A phenylalanine on one helix of the target, a putative O-methyltransferase, lay at the heart of the site, ringed by hydrophobic side chains from a 70-residue minibinder. All structures and the effects of every change were computed, not measured.

Target sequence: MMGDPSQLQLIQLLLKATGAKKYLDIGVFTGCSVLAAALALPPDGKVVGLDDCEEYVDIGRPFWKEAGVEHKIDIRIGNALEILDCAIADGQANTFDFVFIDADKKSYDDYYERCLQLVRRNGLIAFDNVLWDGKVYDAEDKSPDTVAIRRMNEKLHKDTRVDISMLTVGDGLTLALRK

Starting binder, the first lead: DRERRLRYRQFILFLQFLQAAHRGPDFDDDFEALKKFMKELAEEGFFSLTEEELMEIIERFRRAYRRRRR

Computed backbone of the complex, before any changes:
């Protein structure tokens, strides 16, 4: 039942290799990805995390503090789409280096469209769980989450605004580079 | 240093485990395994938090999990 560390290790490598300083995490939960990102960013790096459940986020804070990176982490509790829309309205377009999307699957497309505005040119948007335990390849699986992920994968494949690579690490990770 | 990097990796794995357990059907079984694993790590000095503090964090997670499943 242990999580797969290789996906977050890959993200840490990408943050370091690209010289990223500003990271957005949509779907924080207890903050494993937020912690991994904060550890990989330089001392002046910033992690912004969006989640609607403060109780789960608060579970992670002692570990972020113990690791010495809590000061890099800015958690915003609320409806993620509203927060993203506010960020765009506040002139934050093109300011994020890396975006990680790991929240409700049915909203992946809505998150993507906002993140395309927020991430800088040549920045990365990462989608977690894009294989959905292999269910995206089962045409008979019509469950809402599987359908949503399948549709997102099809859209990304055709989207000329990005260059993509789908990786089989963890439960699948698509990296989309904004042109 | 190397020991510190291993320690922070354990933090990430612990938080990933909570995420996986939340999404899976068998949380009660995983919860007991989690408690045992965390006690072993605390005994080995992987955390500056005490065993008592760690168990309280795990219990807070369990309570939040139970509320959210409804």
């Amino acid at each position: 039942m242990m999580g797969d560390p290789s996906q977050l290790q890959l993200i840490q490598l990408l943050l370091k290799a690209t010289g990223a300083k500003k990271y957005l995490d949509i779907g924080v939960f207890t903050g494993c990805s937020v912690l991994a990102a904060a550890l990989a960013l330089p001392p002046d790096g910033k992690v912004v995390g969006l989640d609607d459940c403060e109780e789960y986020v608060d579970i992670g804070r002692p570990f972020w503090k113990e690791a010495g990176v809590e000061h890099k982490i800015d958690i915003r509790i609320g409806n993620a789409l509203e927060i993203l829309d506010c960020a765009i309205a506040d002139g934050q377009a093109n300011t994020f280096d890396f975006v990680f999307i790991d929240a409700d699957k049915k909203s992946y497309d809505d998150y993507y469209e906002r993140c395309l505005q927020l991430v800088r040119r040549n920045g990365l948007i990462a989608f977690d769980n894009v294989l959905w335990d292999g269910k995206v390849y089962d045409a008979e699986d019509k469950s809402p989450d599987t359908v949503a992920i399948r549709r997102m994968n099809e859209k990304l494949h055709k989207d000329t605004r990005v260059d993509i690579s789908m990786l089989t690490v963890g439960d699948g990770l698509t990296l989309a580079l904004r042109k | 240093d190397r020991e510190r990097r291993l320690r922070y990796r354990q933090f990430i794995l612990f938080l990933q485990f909570l995420q996986a357990a939340h999404r899976g059907p068998d949380f009660d079984d995983d919860f007991e395994a989690l408690k045992k694993f965390m006690k072993e790590l605390a005994e080995e000095g992987f955390f500056s938090l005490t065993e008592e503090e760690l168990m309280e964090i795990i219990e807070r997670f369990r309570r939040a999990y139970r509320r959210r499943r409804r």

## Trial 1: A64P

Versus the current lead, the A64P variant was predicted to be the weaker binder. A64 in helix 3 had rested against target E55 and Y56, and the variant could not be placed reliably. Proline lacks a backbone amide hydrogen and probably disturbed the helix.

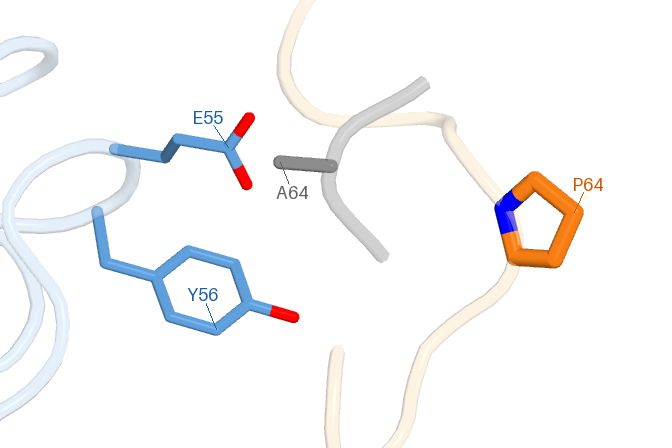
A64P laid onto the earlier pose, with the old side chain gray, the new one orange, and target E55 and Y56 blue. These views use one predicted model apiece and draw its polar contacts as dashes; only those that persist from model to model count as bonds in the text.

## Trial 2: F11P, F14L, D30E

In simulations of the complex, the F11P, F14L and D30E variant bound about as favorably as the current lead, which was retained. In helix 1, P11 lost target F63 but kept E66 and A67, while L14 still met F63. Binder position 30 only grazed target M1 either way. The contacts did not explain why proline was tolerated.

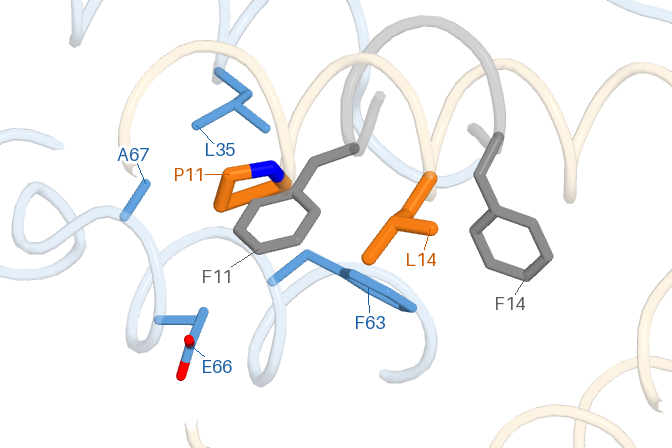
F11P and F14L beside target L35, F63, E66 and A67.

## Trial 3: F61R

Carrying F61R, the binder was expected to bind worse than the current lead. F61 in helix 3 had nestled among target F29, T30, Y56 and I59. No dependable pose emerged, plausibly because this largely nonpolar patch suits a ring better than a charge.

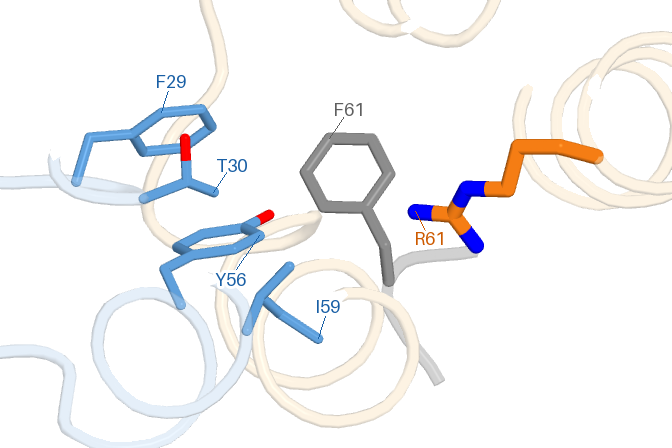
F61R laid onto the earlier pose, with target F29, T30, Y56 and I59.

## Trial 4: R9Y, F37V, F47Y

The R9Y, F37V and F47Y variant was predicted to be a weaker binder than the current lead. Binder R9 had brushed target Q9, F37 in helix 2 had met target M2, and loop residue F47 had leaned on target F63. With the new placement uncertain, no single change could be blamed.

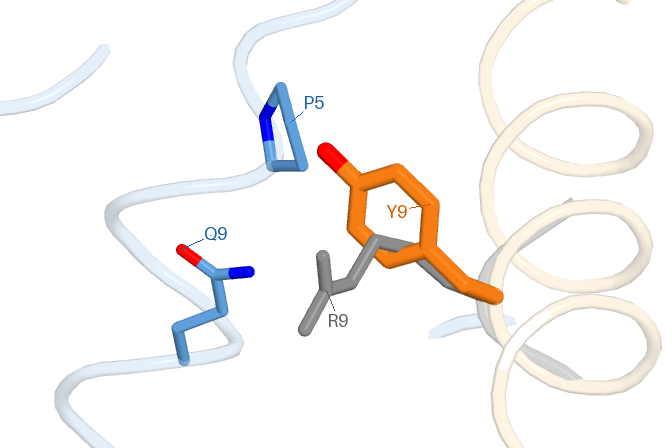
R9Y near target P5 and Q9.

## Trial 5: L54R, Y65N

In simulations, the L54R and Y65N variant bound far less favorably than the current lead. In helix 3, L54 had covered target F63 and Y65 had skimmed target Y56. The variant had no trustworthy pose; a charge beside F63 or asparagine's low helix propensity may have contributed.

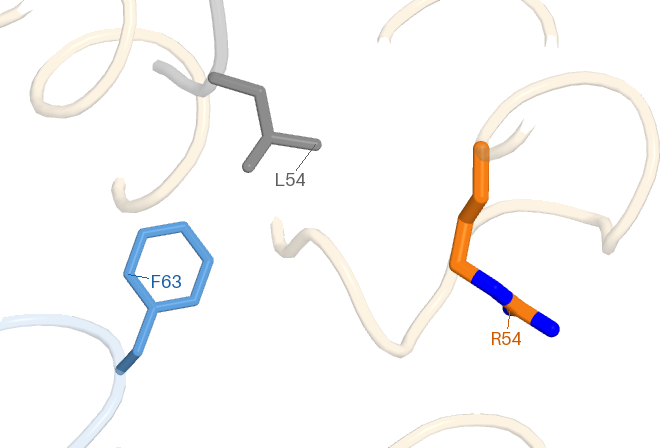
L54R laid onto the earlier pose, beside target F63.

## Trial 6: Y8H, Q19L, L54F

Carrying Y8H, Q19L and L54F, the binder was expected to bind far worse than the current lead. In helix 1, Y8 had lain against target L39 and A67, and Q19 against target F29. Histidine offers less nonpolar surface than tyrosine, and F54 might have crowded target F63, but the pose was too uncertain to tell.

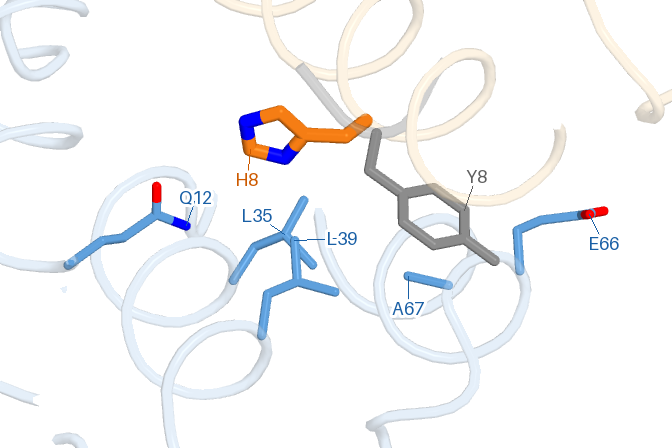
Y8H with target Q12, L35, L39, E66 and A67.

## Trial 7: F11Y, L54Y

Versus the current lead, the F11Y and L54Y variant was predicted to be about equally good, and was not kept. Y11 held target F63 and E66 but lost A67, while Y54 gave up target F63 and found no lasting partner. That contact from binder position 54 seemed dispensable, at least alongside Y11.

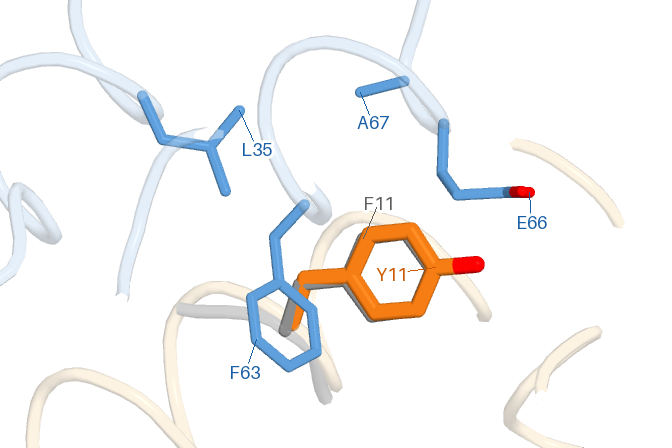
F11Y with target L35, F63, E66 and A67.

## Trial 8: A64I, R68H

In the modelled complex, the A64I and R68H variant bound more favorably than the current lead and replaced it. In helix 3, I64 kept target E55 and Y56 and added I59, which binder I57 now also reached. H68 retained target Y56 but lost C53 and the salt bridge to E55. The added hydrophobic packing may have outweighed those losses, though neither change was tested alone.

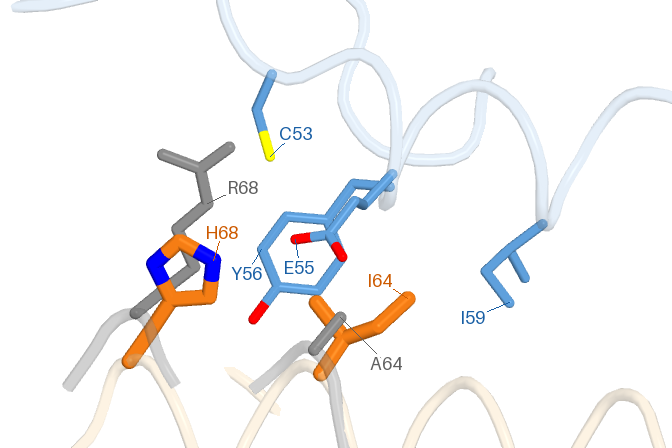
A64I and R68H with target C53, E55, Y56 and I59.

## Trial 9: Q19K, F61N

With Q19K and F61N, the binder was predicted to bind far worse than the current lead. Both original residues had touched target F29, and the variant could not be positioned with confidence. As with F61R, a polar group replaced the ring, suggesting that the ring mattered, although K19 could have shared the blame.

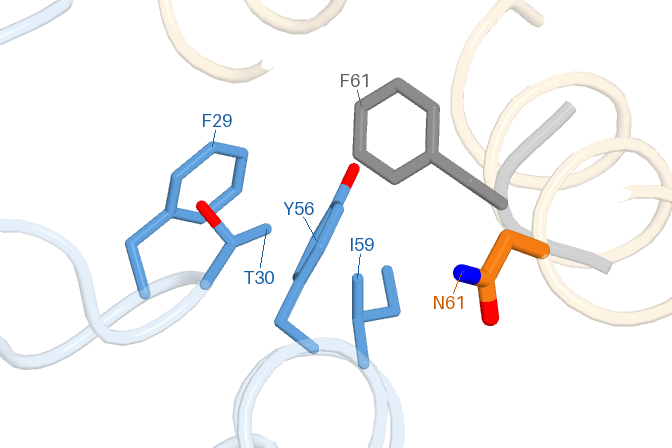
F61N with target F29, T30, Y56 and I59.

## Trial 10: F47T

The F47T variant was predicted to be a far stronger binder and became the current lead. This loop position traded packing against target F63 for a hydrogen bond to E66, and binder L49 took up contact with F63. Binder D30 and Y65 gained hydrogen bonds to target M1 and Y56, respectively, while binder H22 lost its own to Y56. The small hydroxyl-bearing side chain probably let the loop satisfy both the acid and the ring.

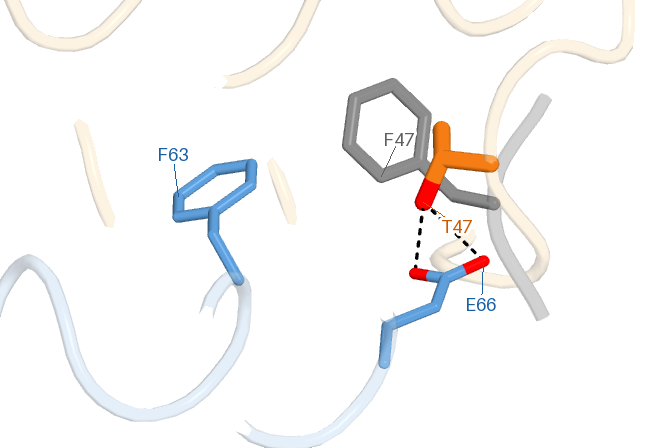
F47T beside target F63 and E66.

## Trial 11: Y8M, F14M, Q19L

In simulations, the Y8M, F14M and Q19L variant bound far less favorably than the current lead. M14 stayed on target F63, but M8 let go of target L39 and A67, and L19 left target F29. The binder shifted, and its I12 lost target L35 and A36. Helix 1 had apparently lost a hold toward each end.

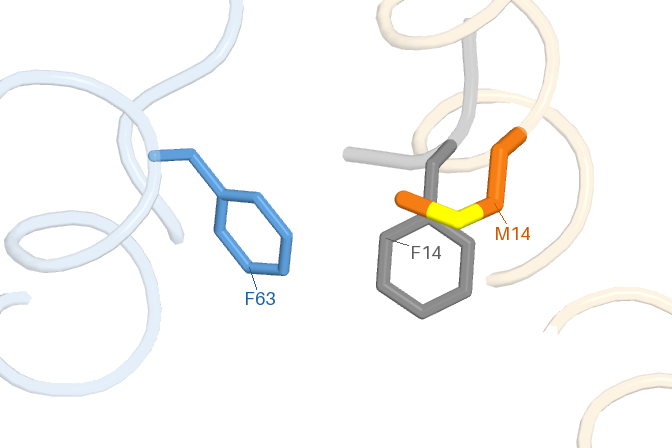
F14M beside target F63.

## Trial 12: R7K, F46L, S48E

Carrying R7K, F46L and S48E, the binder was expected to bind better, and became the current lead. K7 in helix 1 formed a salt bridge with target E66, whereas R7 had lacked a stable partner. In the loop, position 46 still only brushed E66. E48 kept the backbone hydrogen bond to E66 and packed against it, but lost serine's side-chain bond and brought like charges together. The lysine may have offset that repulsion.

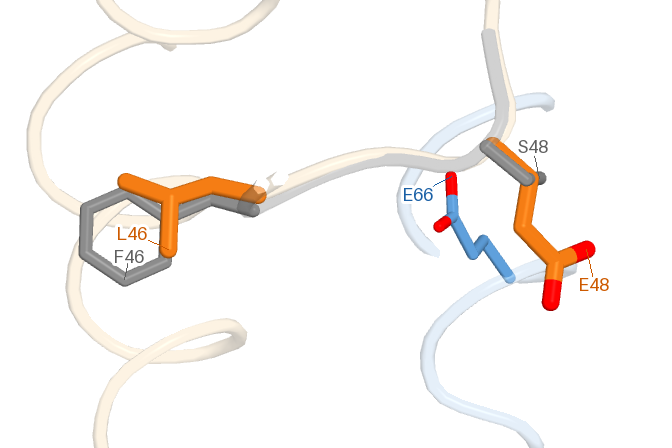
S48E and F46L beside target E66.

## Trial 13: Y65W

Versus the current lead, the Y65W variant was computed to be the weaker binder. Y65 in helix 3 had made a backbone hydrogen bond to target Y56, which W65 scarcely reached. The bulkier indole may have nudged the backbone out of position.

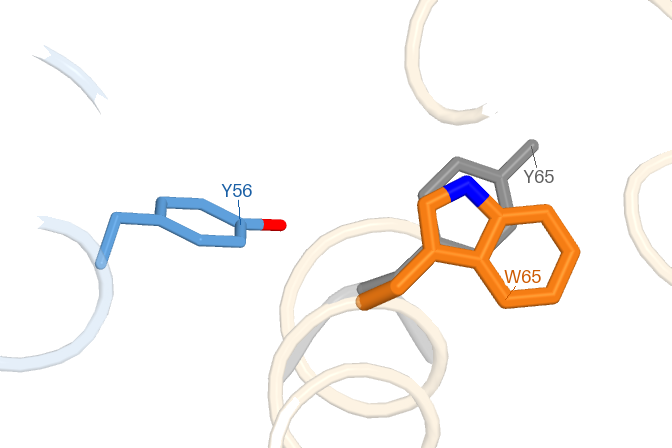
Y65W beside target Y56.

## Trial 14: Y8R, F14L, F17K

In the modelled complex, the Y8R, F14L and F17K variant bound more favorably and took over as the current lead. R8 preserved the packing against target L39 and A67 and added a hydrogen bond to the A67 backbone. L14 kept target F63, while K17 lost target M1. Arginine's nonpolar stem and polar tip offered a plausible explanation, but its effect was not isolated.

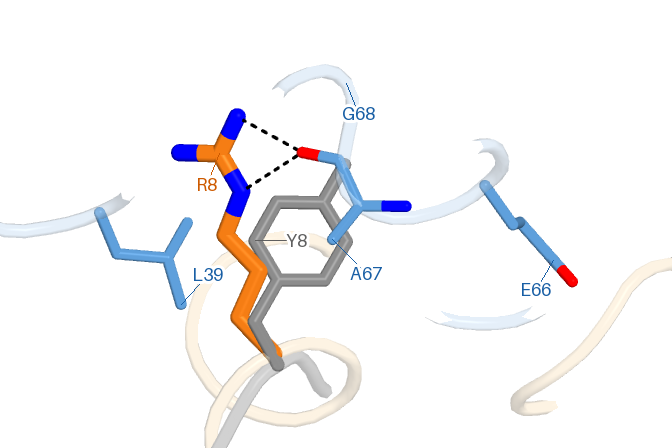
Y8R with target L39, E66, A67 and G68.

## Trial 15: K7N, L18F, H22A

With K7N, L18F and H22A in helix 1, the binder was predicted to bind far worse than the current lead. Short, neutral N7 lost the salt bridge to target E66, and A22 kept target F29 but lost Y56. F18 reached target I59 as well as T30, which apparently did not compensate.

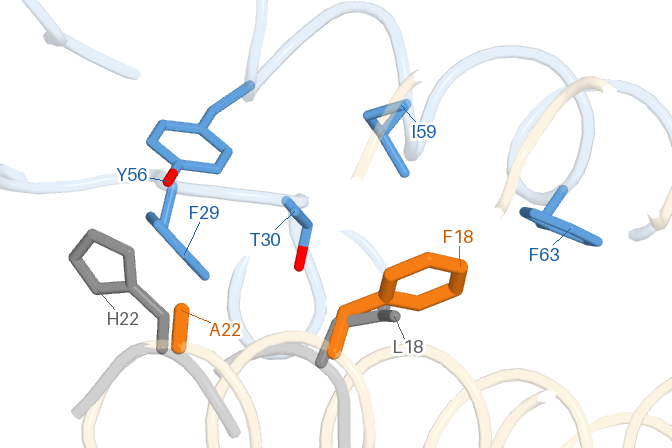
L18F and H22A with target F29, T30, Y56, I59 and F63.

## Trial 16: L49A

The L49A variant was predicted to be about as good a binder as the current lead, and was not kept. The shortened loop residue left target F63 and merely grazed E66. Other binder side chains probably covered the ring well enough.

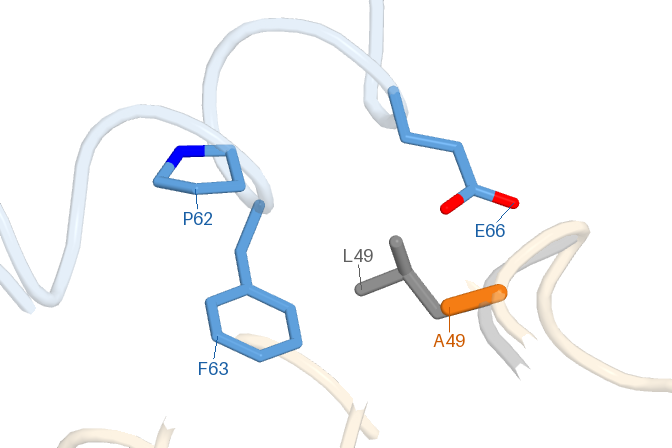
L49A with target P62, F63 and E66.

## Trial 17: R23K, R67K

In simulations, the R23K and R67K variant bound about as favorably as the current lead, which stood. K67 in helix 3 preserved the salt bridge to target E55. K23 in helix 1 lost the bridge to target D102 and only skimmed D102 and N129, suggesting that this ion pair contributed little.

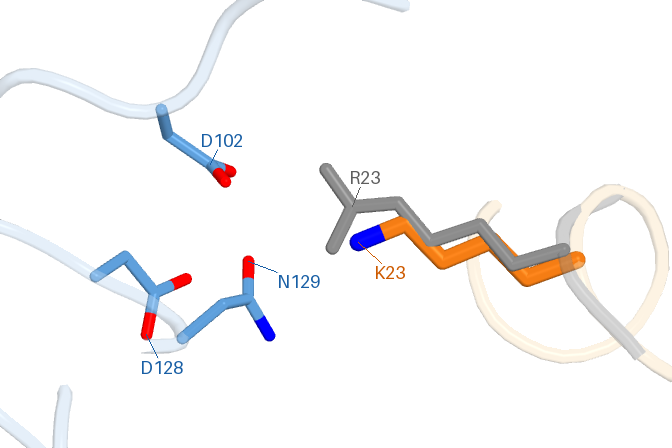
R23K with target D102, D128 and N129.

The best design overall came from trial 14: DRERRLKRRQFILLLQKLQAAHRGPDFDDDFEALKKFMKELAEEGLTELTEEELMEIIERFRRIYRRHRR

It carried R7K, Y8R, F14L, F17K, F46L, F47T, S48E, A64I and R68H, and was predicted to bind far better than the start, with a confidently modelled interface.

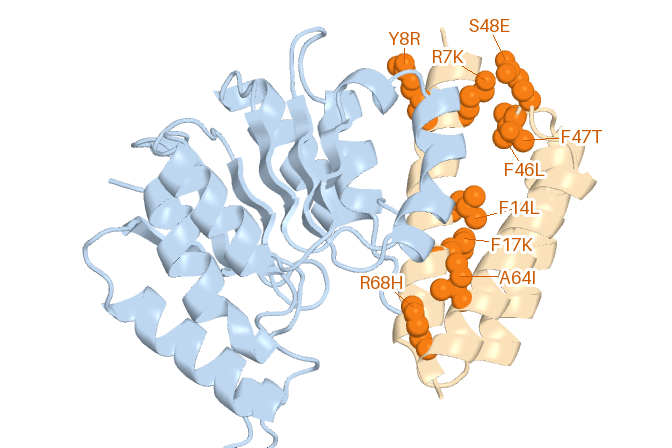
The final complex, with the target pale blue, the binder pale orange, and side chains that differ from the start as orange spheres.

The predictions favored hydrophobic cover for target F63, supplied by binder F11, L14, L49, L54 and I57, though not every member was needed. Around target E66 they favored polar partners: threonine at binder position 47, the only isolated change with a large gain, and probably lysine at 7. The target patch of F29, T30, Y56 and I59 suited a phenylalanine at binder position 61, flanked by isoleucine at 64 and tyrosine at 65. Along helix 1, the better designs kept arginine or tyrosine at 8, nonpolar I12 and L15, and Q19 and H22 against target F29.

The predictions argued against proline at binder position 64, tryptophan at 65, and charged or polar residues at 61. Every variant that replaced Q19 also fared far worse, though always alongside other changes.